# Reading mutations in a minibinder against an Aspergillus nitroreductase domain-containing protein

The target was a nitroreductase domain-containing protein from Aspergillus.

Target sequence: MHSITAYRRSVHGLAGTSKLSDERVQEIISKVLSFAPSSYNTQPVCISLALGEKHKELWSIILKEAEPVLTSINLGLWQKLGPMFQSHKAAYGSILFWEREMHKATGHIFGEWGDHTQGIYQILVWTALELGGVGANLQHMNAIPAIEATIKKFAGVPDDYKLKAHLNYGDEQAARPEKPMKLPIDETLTIL

Starting binder sequence: DEEKELYKYVLRLIKNGQITSMEDFEFAIVVLIKYAEKNGGSKEKLSPYVEKLLDRYDKFINQ

The two are predicted to dock like this:
């Protein structure tokens, strides 16, 4: 028997279509925001949706911002990543996970636990999409400050929000990639 | 500090040919860029490591 955890994979061959309706995706996200736990119920996670044409607009501004940044490092880097970003743009939707600015007085104490909460919300949303039959991938390039700033402006969120994750989703077009090799269980599990 | 150790780790993965997935490629790029920006370094000095990453990615794509 396999679990949804064993099934879930990063899928990069995503179509600009979604068998999950916009309403169903919104319902999934609303349930996660309403019921997923957070340390001391601080609720540090906020989510923005960019679906259909808004997803394409989002990736267009990311592409425009990323080109000079990546080219200044190495032209070959932009030449490789530009087409990959275009393929992300071809997906159906974007789910942006924010850490809201809650508290300068408490943020230091709970920052690590806020990151724990981000992981919980992200895996719950991703898993629910997989159960609904669509693929997803987590995009990491939003961590570059210039790209993050552009995304924040597009989304209209407060300036003190921090973008923690960007999940692309859509119908799968390609075979699922093989699971990466993992460390042996006896290296990662200790039974006392 | 943690960011410096992560940068060193990524460099070892690149040198050892251990970047074998799309996710690892993207992660490595982000780590290199953020470290350079934080330390005021020239992004051009990353170019040799980026070249190795690109070579590994090309091999991954063509498997």
């Amino acid at each position: 028997m396999h679990s949804i955890t064993a099934y879930r994979r990063s899928v990069h061959g995503l179509a600009g279509t979604s068998k999950l309706s916009d309403e169903r995706v919104q319902e999934i996200i609303s349930k996660v925001l309403s019921f997923a736990p957070s340390s001391y119920n601080t609720q540090p996670v906020c989510i923005s949706l960019a679906l259909g044409e808004k997803h394409k607009e989002l990736w267009s501004i990311i592409l425009k911002e990323a080109e000079p940044v990546l080219t200044s490092i190495n032209l070959g880097l932009w030449q490789k990543l530009g087409p990959m970003f275009q393929s992300h743009k071809a997906a159906y939707g974007s789910i942006l996970f924010w850490e809201r600015e809650m508290h300068k007085a408490t943020g230091h104490i709970f920052g690590e636990w806020g990151d724990h909460t981000q992981g919980i919300y992200q895996i719950l949303v991703w898993t629910a999409l997989e159960l609904g039959g669509v693929g997803a991938n987590l995009q990491h390039m939003n961590a570059i400050p210039a790209i993050e700033a552009t995304i924040k402006k597009f989304a209209g969120v407060p300036d003190d929000y921090k973008l923690k994750a960007h999940l692309n989703y859509g119908d799968e077009q390609a075979a699922r990639p093989e699971k990466p090799m993992k460390l042996p269980i006896d290296e990662t599990l200790t039974i006392l | 500090d943690e960011e410096k150790e992560l940068y060193k780790y990524v460099l070892r993965l690149i040198k050892n040919g251990q970047i074998t997935s799309m996710e690892d490629f993207e992660f490595a790029i982000v780590v290199l860029i953020k470290y350079a920006e934080k330390n005021g370094g020239s992004k051009e000095k990353l170019s040799p490591y980026v070249e190795k990453l690109l070579d590994r990615y090309d091999k991954f794509i063509n498997q």

Every structure and binding outcome described here was predicted by computation, and none was measured.

## Around target Leu77, Lys80 and Ile144

The first step changed the binder's valine 50 to alanine, phenylalanine 60 to tryptophan and isoleucine 61 to glutamate. Bearing these mutations, the binder was predicted to bind far more strongly, and it became the reference, the design on which further steps were built and judged. In binder helix 3, Ala50 kept valine's packing against target Asn74 and Leu77, while position 60 made no lasting target contact in either form. Glu61 formed a salt bridge with target Lys80, where isoleucine had found no partner. Binder Phe25 also reached Lys80, and binder Glu26 gained a hydrogen bond to target His12. The new charge pair plausibly helped, though the mutations were not tested separately.

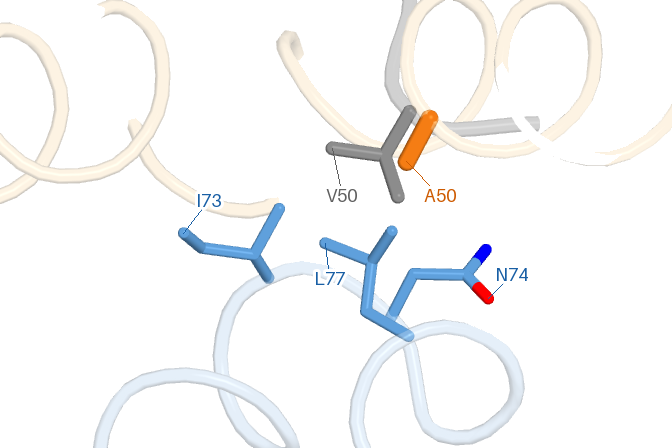
Binder valine 50 to alanine beside target Ile73, Asn74 and Leu77, with the old side chain gray, the new one orange and target residues blue. Dashes in these pictures mark polar contacts in a single prediction; a bond that most other predictions lack is treated as absent in the text.

In the model, isoleucine 33 to leucine with glutamate 61 to alanine seemed to hurt binding, so the reference stayed. In binder helix 2, Ile33 had rested against target Leu70, Ala143 and Ile144; leucine gave up Ala143 and picked up target Val69 and Met141. Uncharged Ala61 lost the salt bridge to target Lys80, a likely cost that could not be separated from the repacking.

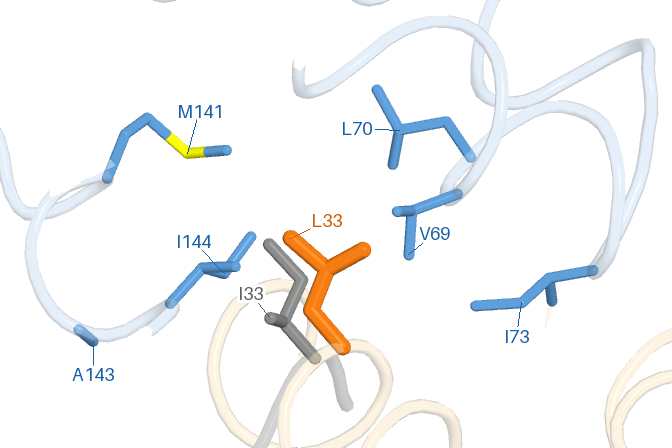
Binder isoleucine 33 to leucine among target Val69, Leu70, Met141, Ala143 and Ile144.

The mutations glutamate 51 to serine and tyrosine 57 to phenylalanine boosted predicted affinity, and both entered the reference. In binder helix 3, Ser51 hydrogen-bonded to target Asn74 as glutamate had, and Phe57 lay against target Lys80 as tyrosine had. The unchanged contacts did not explain the gain, although a short serine generally gives up less freedom than glutamate when held in a hydrogen bond.

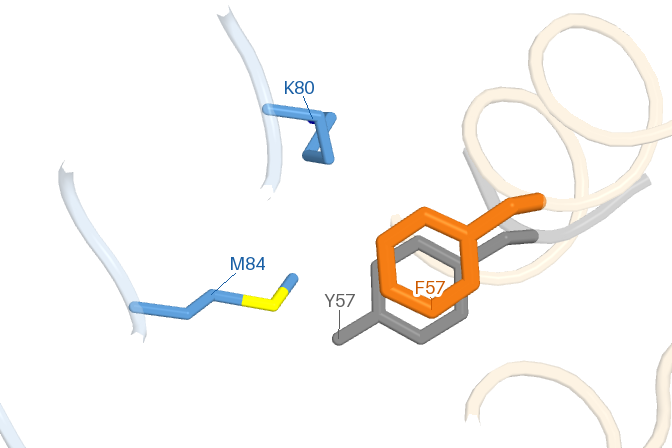
Binder tyrosine 57 to phenylalanine near target Lys80 and Met84.

## The target's Ser10 loop and Ser72 helix

In terms of predicted binding, glutamate 23 to aspartate with leucine 46 to glutamate was a large setback from the reference. Binder Glu23, in helix 2, had hydrogen-bonded to target Ser10, which the shorter aspartate only grazed. Binder position 46, in helix 3, brushed target Ile73 either way. Lost reach at one site, or a charge placed near a hydrophobic residue at the other, may have been responsible.

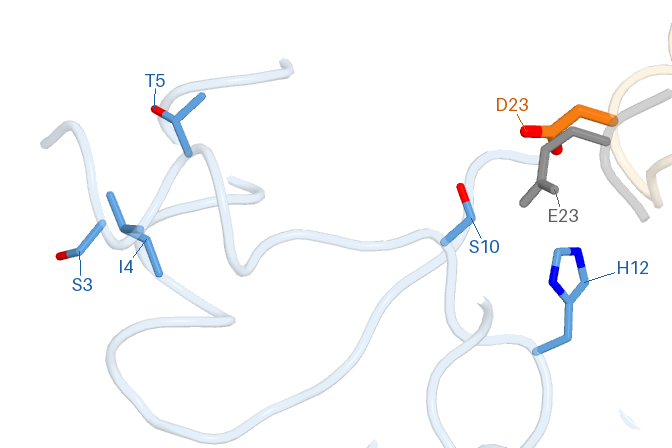
Binder glutamate 23 to aspartate near target Thr5, Ser10 and His12.

Modeled next were glutamate 23 to threonine and lysine 43 to tryptophan, which appeared to impair binding severely and were dropped. Binder Thr23 lost hold of target Ser10 altogether. In binder helix 3, Lys43 had lain along target Ser72 and Ile73, whereas tryptophan only skimmed Ser72. A larger side chain thus made less contact, perhaps because its rigid ring fitted this surface poorly.

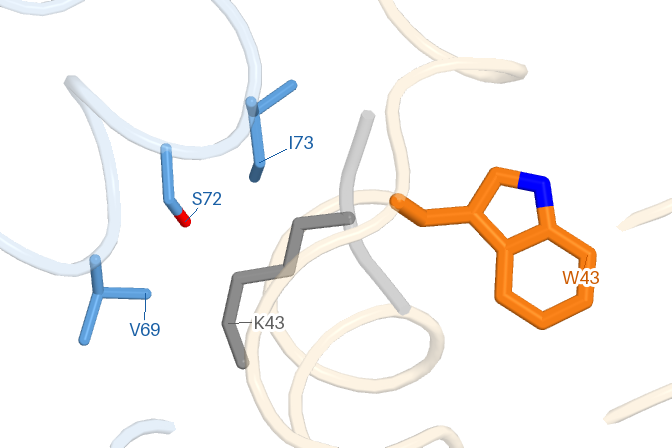
Binder lysine 43 to tryptophan beside target Val69, Ser72 and Ile73.

Bearing leucine 6 to aspartate and lysine 8 to glutamine, the binder was predicted to bind far less strongly than the reference. Both positions lay in helix 1, without persistent target contact before or after. Even so, binder Glu26 lost its hydrogen bond to target His12, and binder Glu23 its packing against target Ser10. The effect was presumably indirect: aspartate is a poor helix former and, in place of leucine, could have unsettled the binder's own fold.

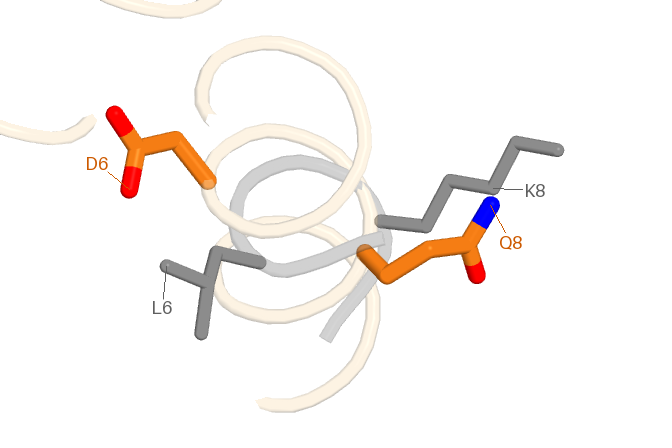
Binder leucine 6 to aspartate and lysine 8 to glutamine, with no target residue near enough to be drawn.

## Between target His140 and Ser72

Valine 30 to proline with lysine 43 to leucine seemed, by prediction, to hurt binding, and neither was kept. Binder Val30 had only a light touch on the target, whereas proline settled against target His140, Met141 and Ile144. Leu43 kept target Ser72 and traded Ile73 for Val69. Meanwhile, binder Ile33 came away from target Leu70 and Ala143, and binder Glu37 from target Pro145. Proline lacks the backbone hydrogen that a helix needs, so it may have distorted helix 2.

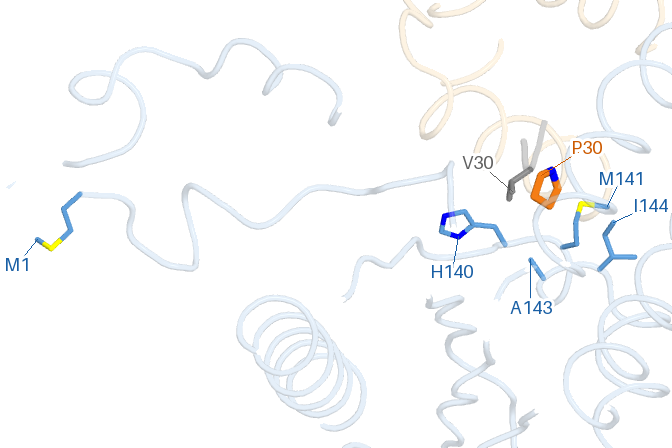
Binder valine 30 to proline near target His140, Met141, Ala143 and Ile144.

The mutations valine 30 to leucine, lysine 43 to alanine and glutamate 61 to lysine greatly compromised predicted affinity relative to the reference. Leu30 leaned on target His140, and Ala43 still met target Ser72 and Ile73, but binder Ile33 and Lys34 both left target Ala143. The charge reversal at position 61 removed the salt bridge to target Lys80 and may have added repulsion, making it a natural suspect.

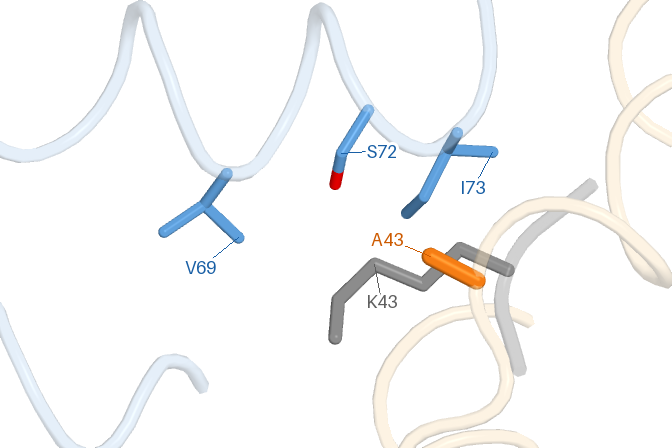
Binder lysine 43 to alanine beside target Val69, Ser72 and Ile73.

In terms of computed binding, lysine 8 to leucine, lysine 43 to leucine and serine 51 to aspartate together fell behind the reference. Leu8 stayed clear of the target, Leu43 again exchanged target Ile73 for Val69, and Asp51 preserved the hydrogen bond to target Asn74. Binder Val30 gained packing against target His140 and Met141, but binder Glu26 lost its hydrogen bonds to target His12 and Gln139, which may have mattered more.

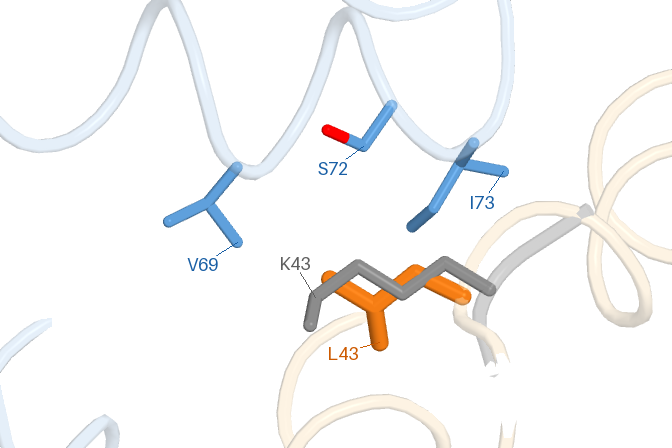
Binder lysine 43 to leucine beside target Val69, Ser72 and Ile73.

## Target Asn74 to Met84, and the patch around Pro145

The next model carried glutamate 44 to valine and alanine 50 to leucine, which appeared to impair binding greatly and were discarded. No reliable bound arrangement emerged, so the new contacts could not be read. In the reference, binder Glu44 had no regular target partner, while Ala50 sat against target Asn74 and Leu77. Leucine may have been too bulky for that space.

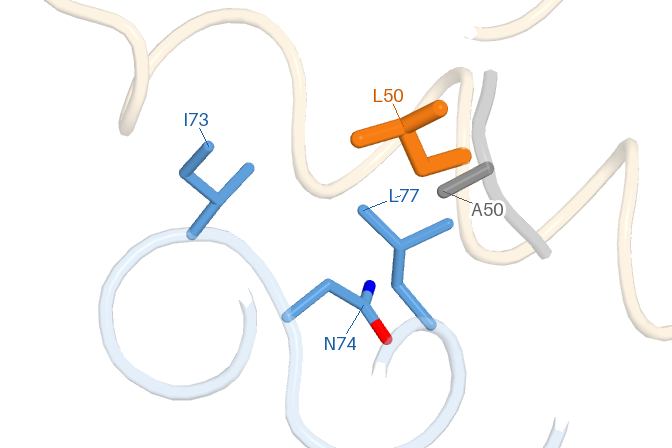
Binder alanine 50 to leucine beside target Ile73, Asn74 and Leu77.

With phenylalanine 25 to tyrosine and serine 47 to proline, the binder was expected to bind far more weakly than the reference. Its placement was again uncertain, leaving only the old contacts as clues. Binder Phe25 had nestled against target Lys80, Leu81 and Met84, a largely nonpolar setting that might not suit a hydroxyl. Binder Ser47 had hydrogen-bonded to target Asn74, partly through backbone atoms; proline would remove its hydroxyl and could strain helix 3.

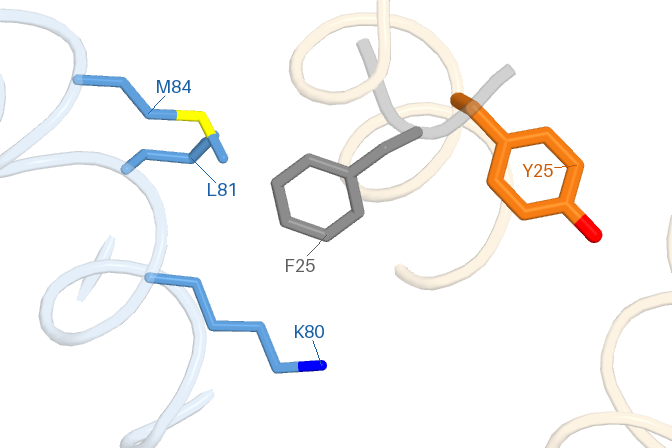
Binder phenylalanine 25 to tyrosine beside target Lys80, Leu81 and Met84.

In the prediction, glutamate 37 to glutamine with arginine 56 to glutamine seemed to help binding, and this design became the reference. In binder helix 2, Glu37 had rested on target Pro145, whereas Gln37 lightly brushed target Val69, Ala143, Ile144 and Pro145. Binder position 56 remained off the interface. The contacts offered no clear explanation, though a neutral amide may be easier than a charge to hold beside this nonpolar patch. Binder Glu23 lost its hydrogen bond to target Ser10, suggesting that the bond itself was dispensable.

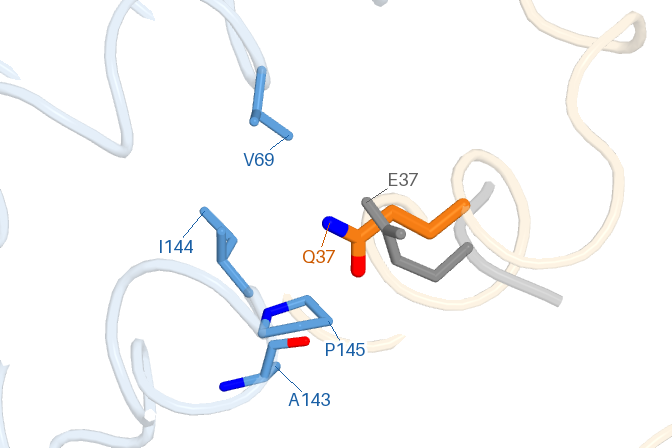
Binder glutamate 37 to glutamine near target Val69, Ala143, Ile144 and Pro145.

The mutations glutamate 2 to arginine, methionine 22 to tyrosine and alanine 50 to isoleucine sharply reduced predicted affinity, leaving the reference in place. Binder position 2 had no stable target contact. Tyr22 kept methionine's partners, target His12 and Met84, and Ile50 kept target Asn74 and Leu77. However, the binder shifted on the target, and its Ile29 lost target Leu81, as though the larger side chains had altered the fit.

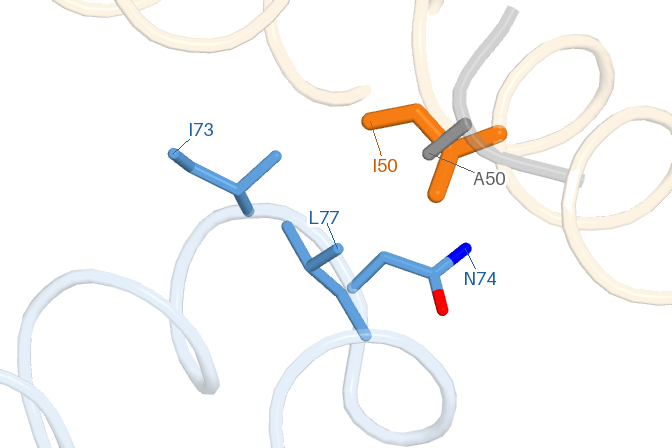
Binder alanine 50 to isoleucine beside target Ile73, Asn74 and Leu77.

In terms of predicted binding, methionine 22 to tyrosine and alanine 50 to isoleucine, without the mutation at position 2, also fell far below the reference. Arg2 was therefore not needed for the loss. Both residues again kept their partners, while binder Ile29 lost target Leu81 and binder Glu26 its hydrogen bond to target Gln139. Crowding at position 50 would fit the results with valine and leucine, but Tyr22 could not be ruled out.

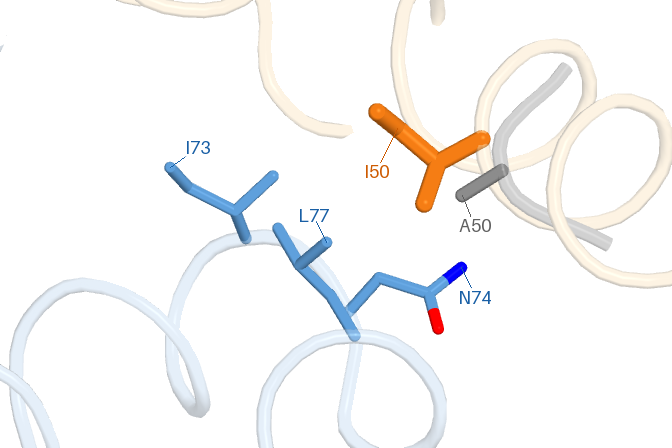
Binder alanine 50 to isoleucine, shown with target Ile73, Asn74 and Leu77.

The following step modeled isoleucine 29 to methionine and leucine 54 to phenylalanine, which appeared to weaken binding greatly and were not retained. The binder could not be placed with confidence. In the reference, its Ile29 had touched target Leu77 and Leu81, and its Leu54 target Gly76, Leu77 and Lys80. Helices 2 and 3 thus converged on target Leu77, where a longer chain or a broad ring may not have fitted.

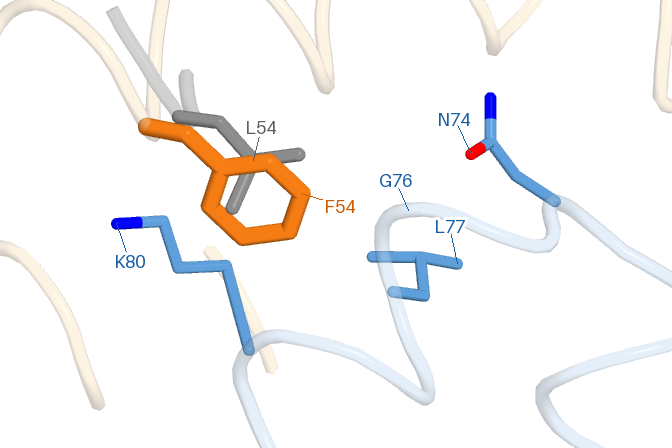
Binder leucine 54 to phenylalanine beside target Asn74, Gly76, Leu77 and Lys80.

Bearing serine 51 to asparagine and glutamate 61 to aspartate, the binder was predicted to bind less strongly than the reference. Asn51 maintained the hydrogen bond to target Asn74. Asp61 kept the negative charge but lost the salt bridge to target Lys80, probably because it was one carbon shorter. New contacts from binder Glu26 to target Met84 and His88 apparently did not compensate.

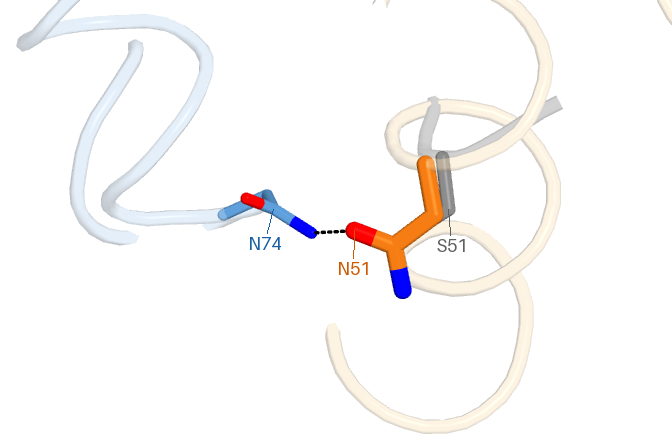
Binder serine 51 to asparagine beside target Asn74.

As modeled, glutamine 37 to glutamate with lysine 43 to leucine seemed to hurt binding badly, and the reference stood. Glu37 only grazed target Ile144 and Pro145, and Leu43 replaced lysine's packing against target Ser72 with faint contacts to target Val69, Ser72 and Ile73. The binder shifted: its Ile29 and Val30 gained target Met141, while contacts with target Leu70, Leu81 and Gln139 were lost. Either the restored charge or the lost lysine could have contributed.

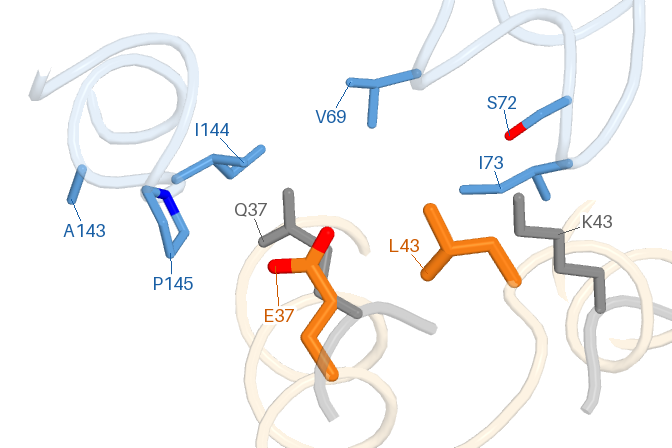
Binder lysine 43 to leucine and glutamine 37 to glutamate near target Val69, Ser72, Ile73, Ile144 and Pro145.

## The interface as a whole

The best design came from the twelfth step and was predicted to bind far better than the start, with a confidently modeled interface. It carried glutamate 37 to glutamine, valine 50 to alanine, glutamate 51 to serine, arginine 56 to glutamine, tyrosine 57 to phenylalanine, phenylalanine 60 to tryptophan and isoleucine 61 to glutamate.

Final binder sequence: DEEKELYKYVLRLIKNGQITSMEDFEFAIVVLIKYAQKNGGSKEKLSPYASKLLDQFDKWENQ

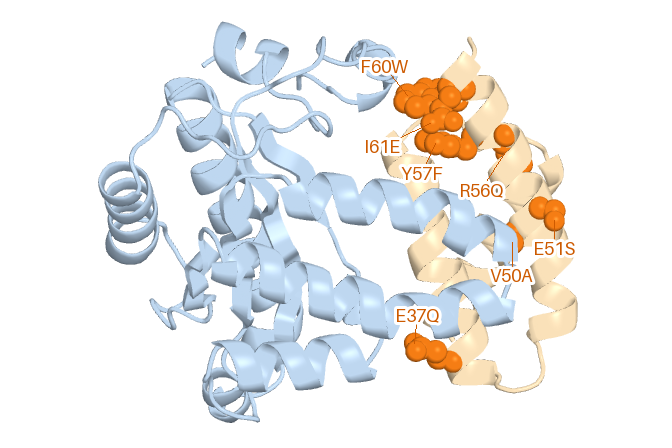
The final complex, with the target pale blue, the binder pale orange and side chains that differ from the start as orange spheres.

Because mutations came in groups, the lessons for single positions remained inferences. The predictions favored a hydrophobic center, with binder Phe25, Ile29 and Leu54 around target Leu77 and Leu81, a small alanine at binder position 50, and binder Ile33 against target Val69, Leu70, Met141 and Ile144. Around it, they favored short hydrogen-bonding serines at binder positions 47 and 51 for target Asn74. Target Lys80 was best met by binder Phe57, Asp58 and a full-length glutamate at 61, and target Ser10, His12 and Gln139 by binder Glu23 and Glu26. A neutral glutamine at binder position 37 and lysine at 43 completed the preferred set.

The predictions disfavored designs that added bulk at binder positions 25, 50 or 54, shortened Glu23, replaced Lys43 or Glu61, put proline into the contacting helices, or placed a charge at Leu6.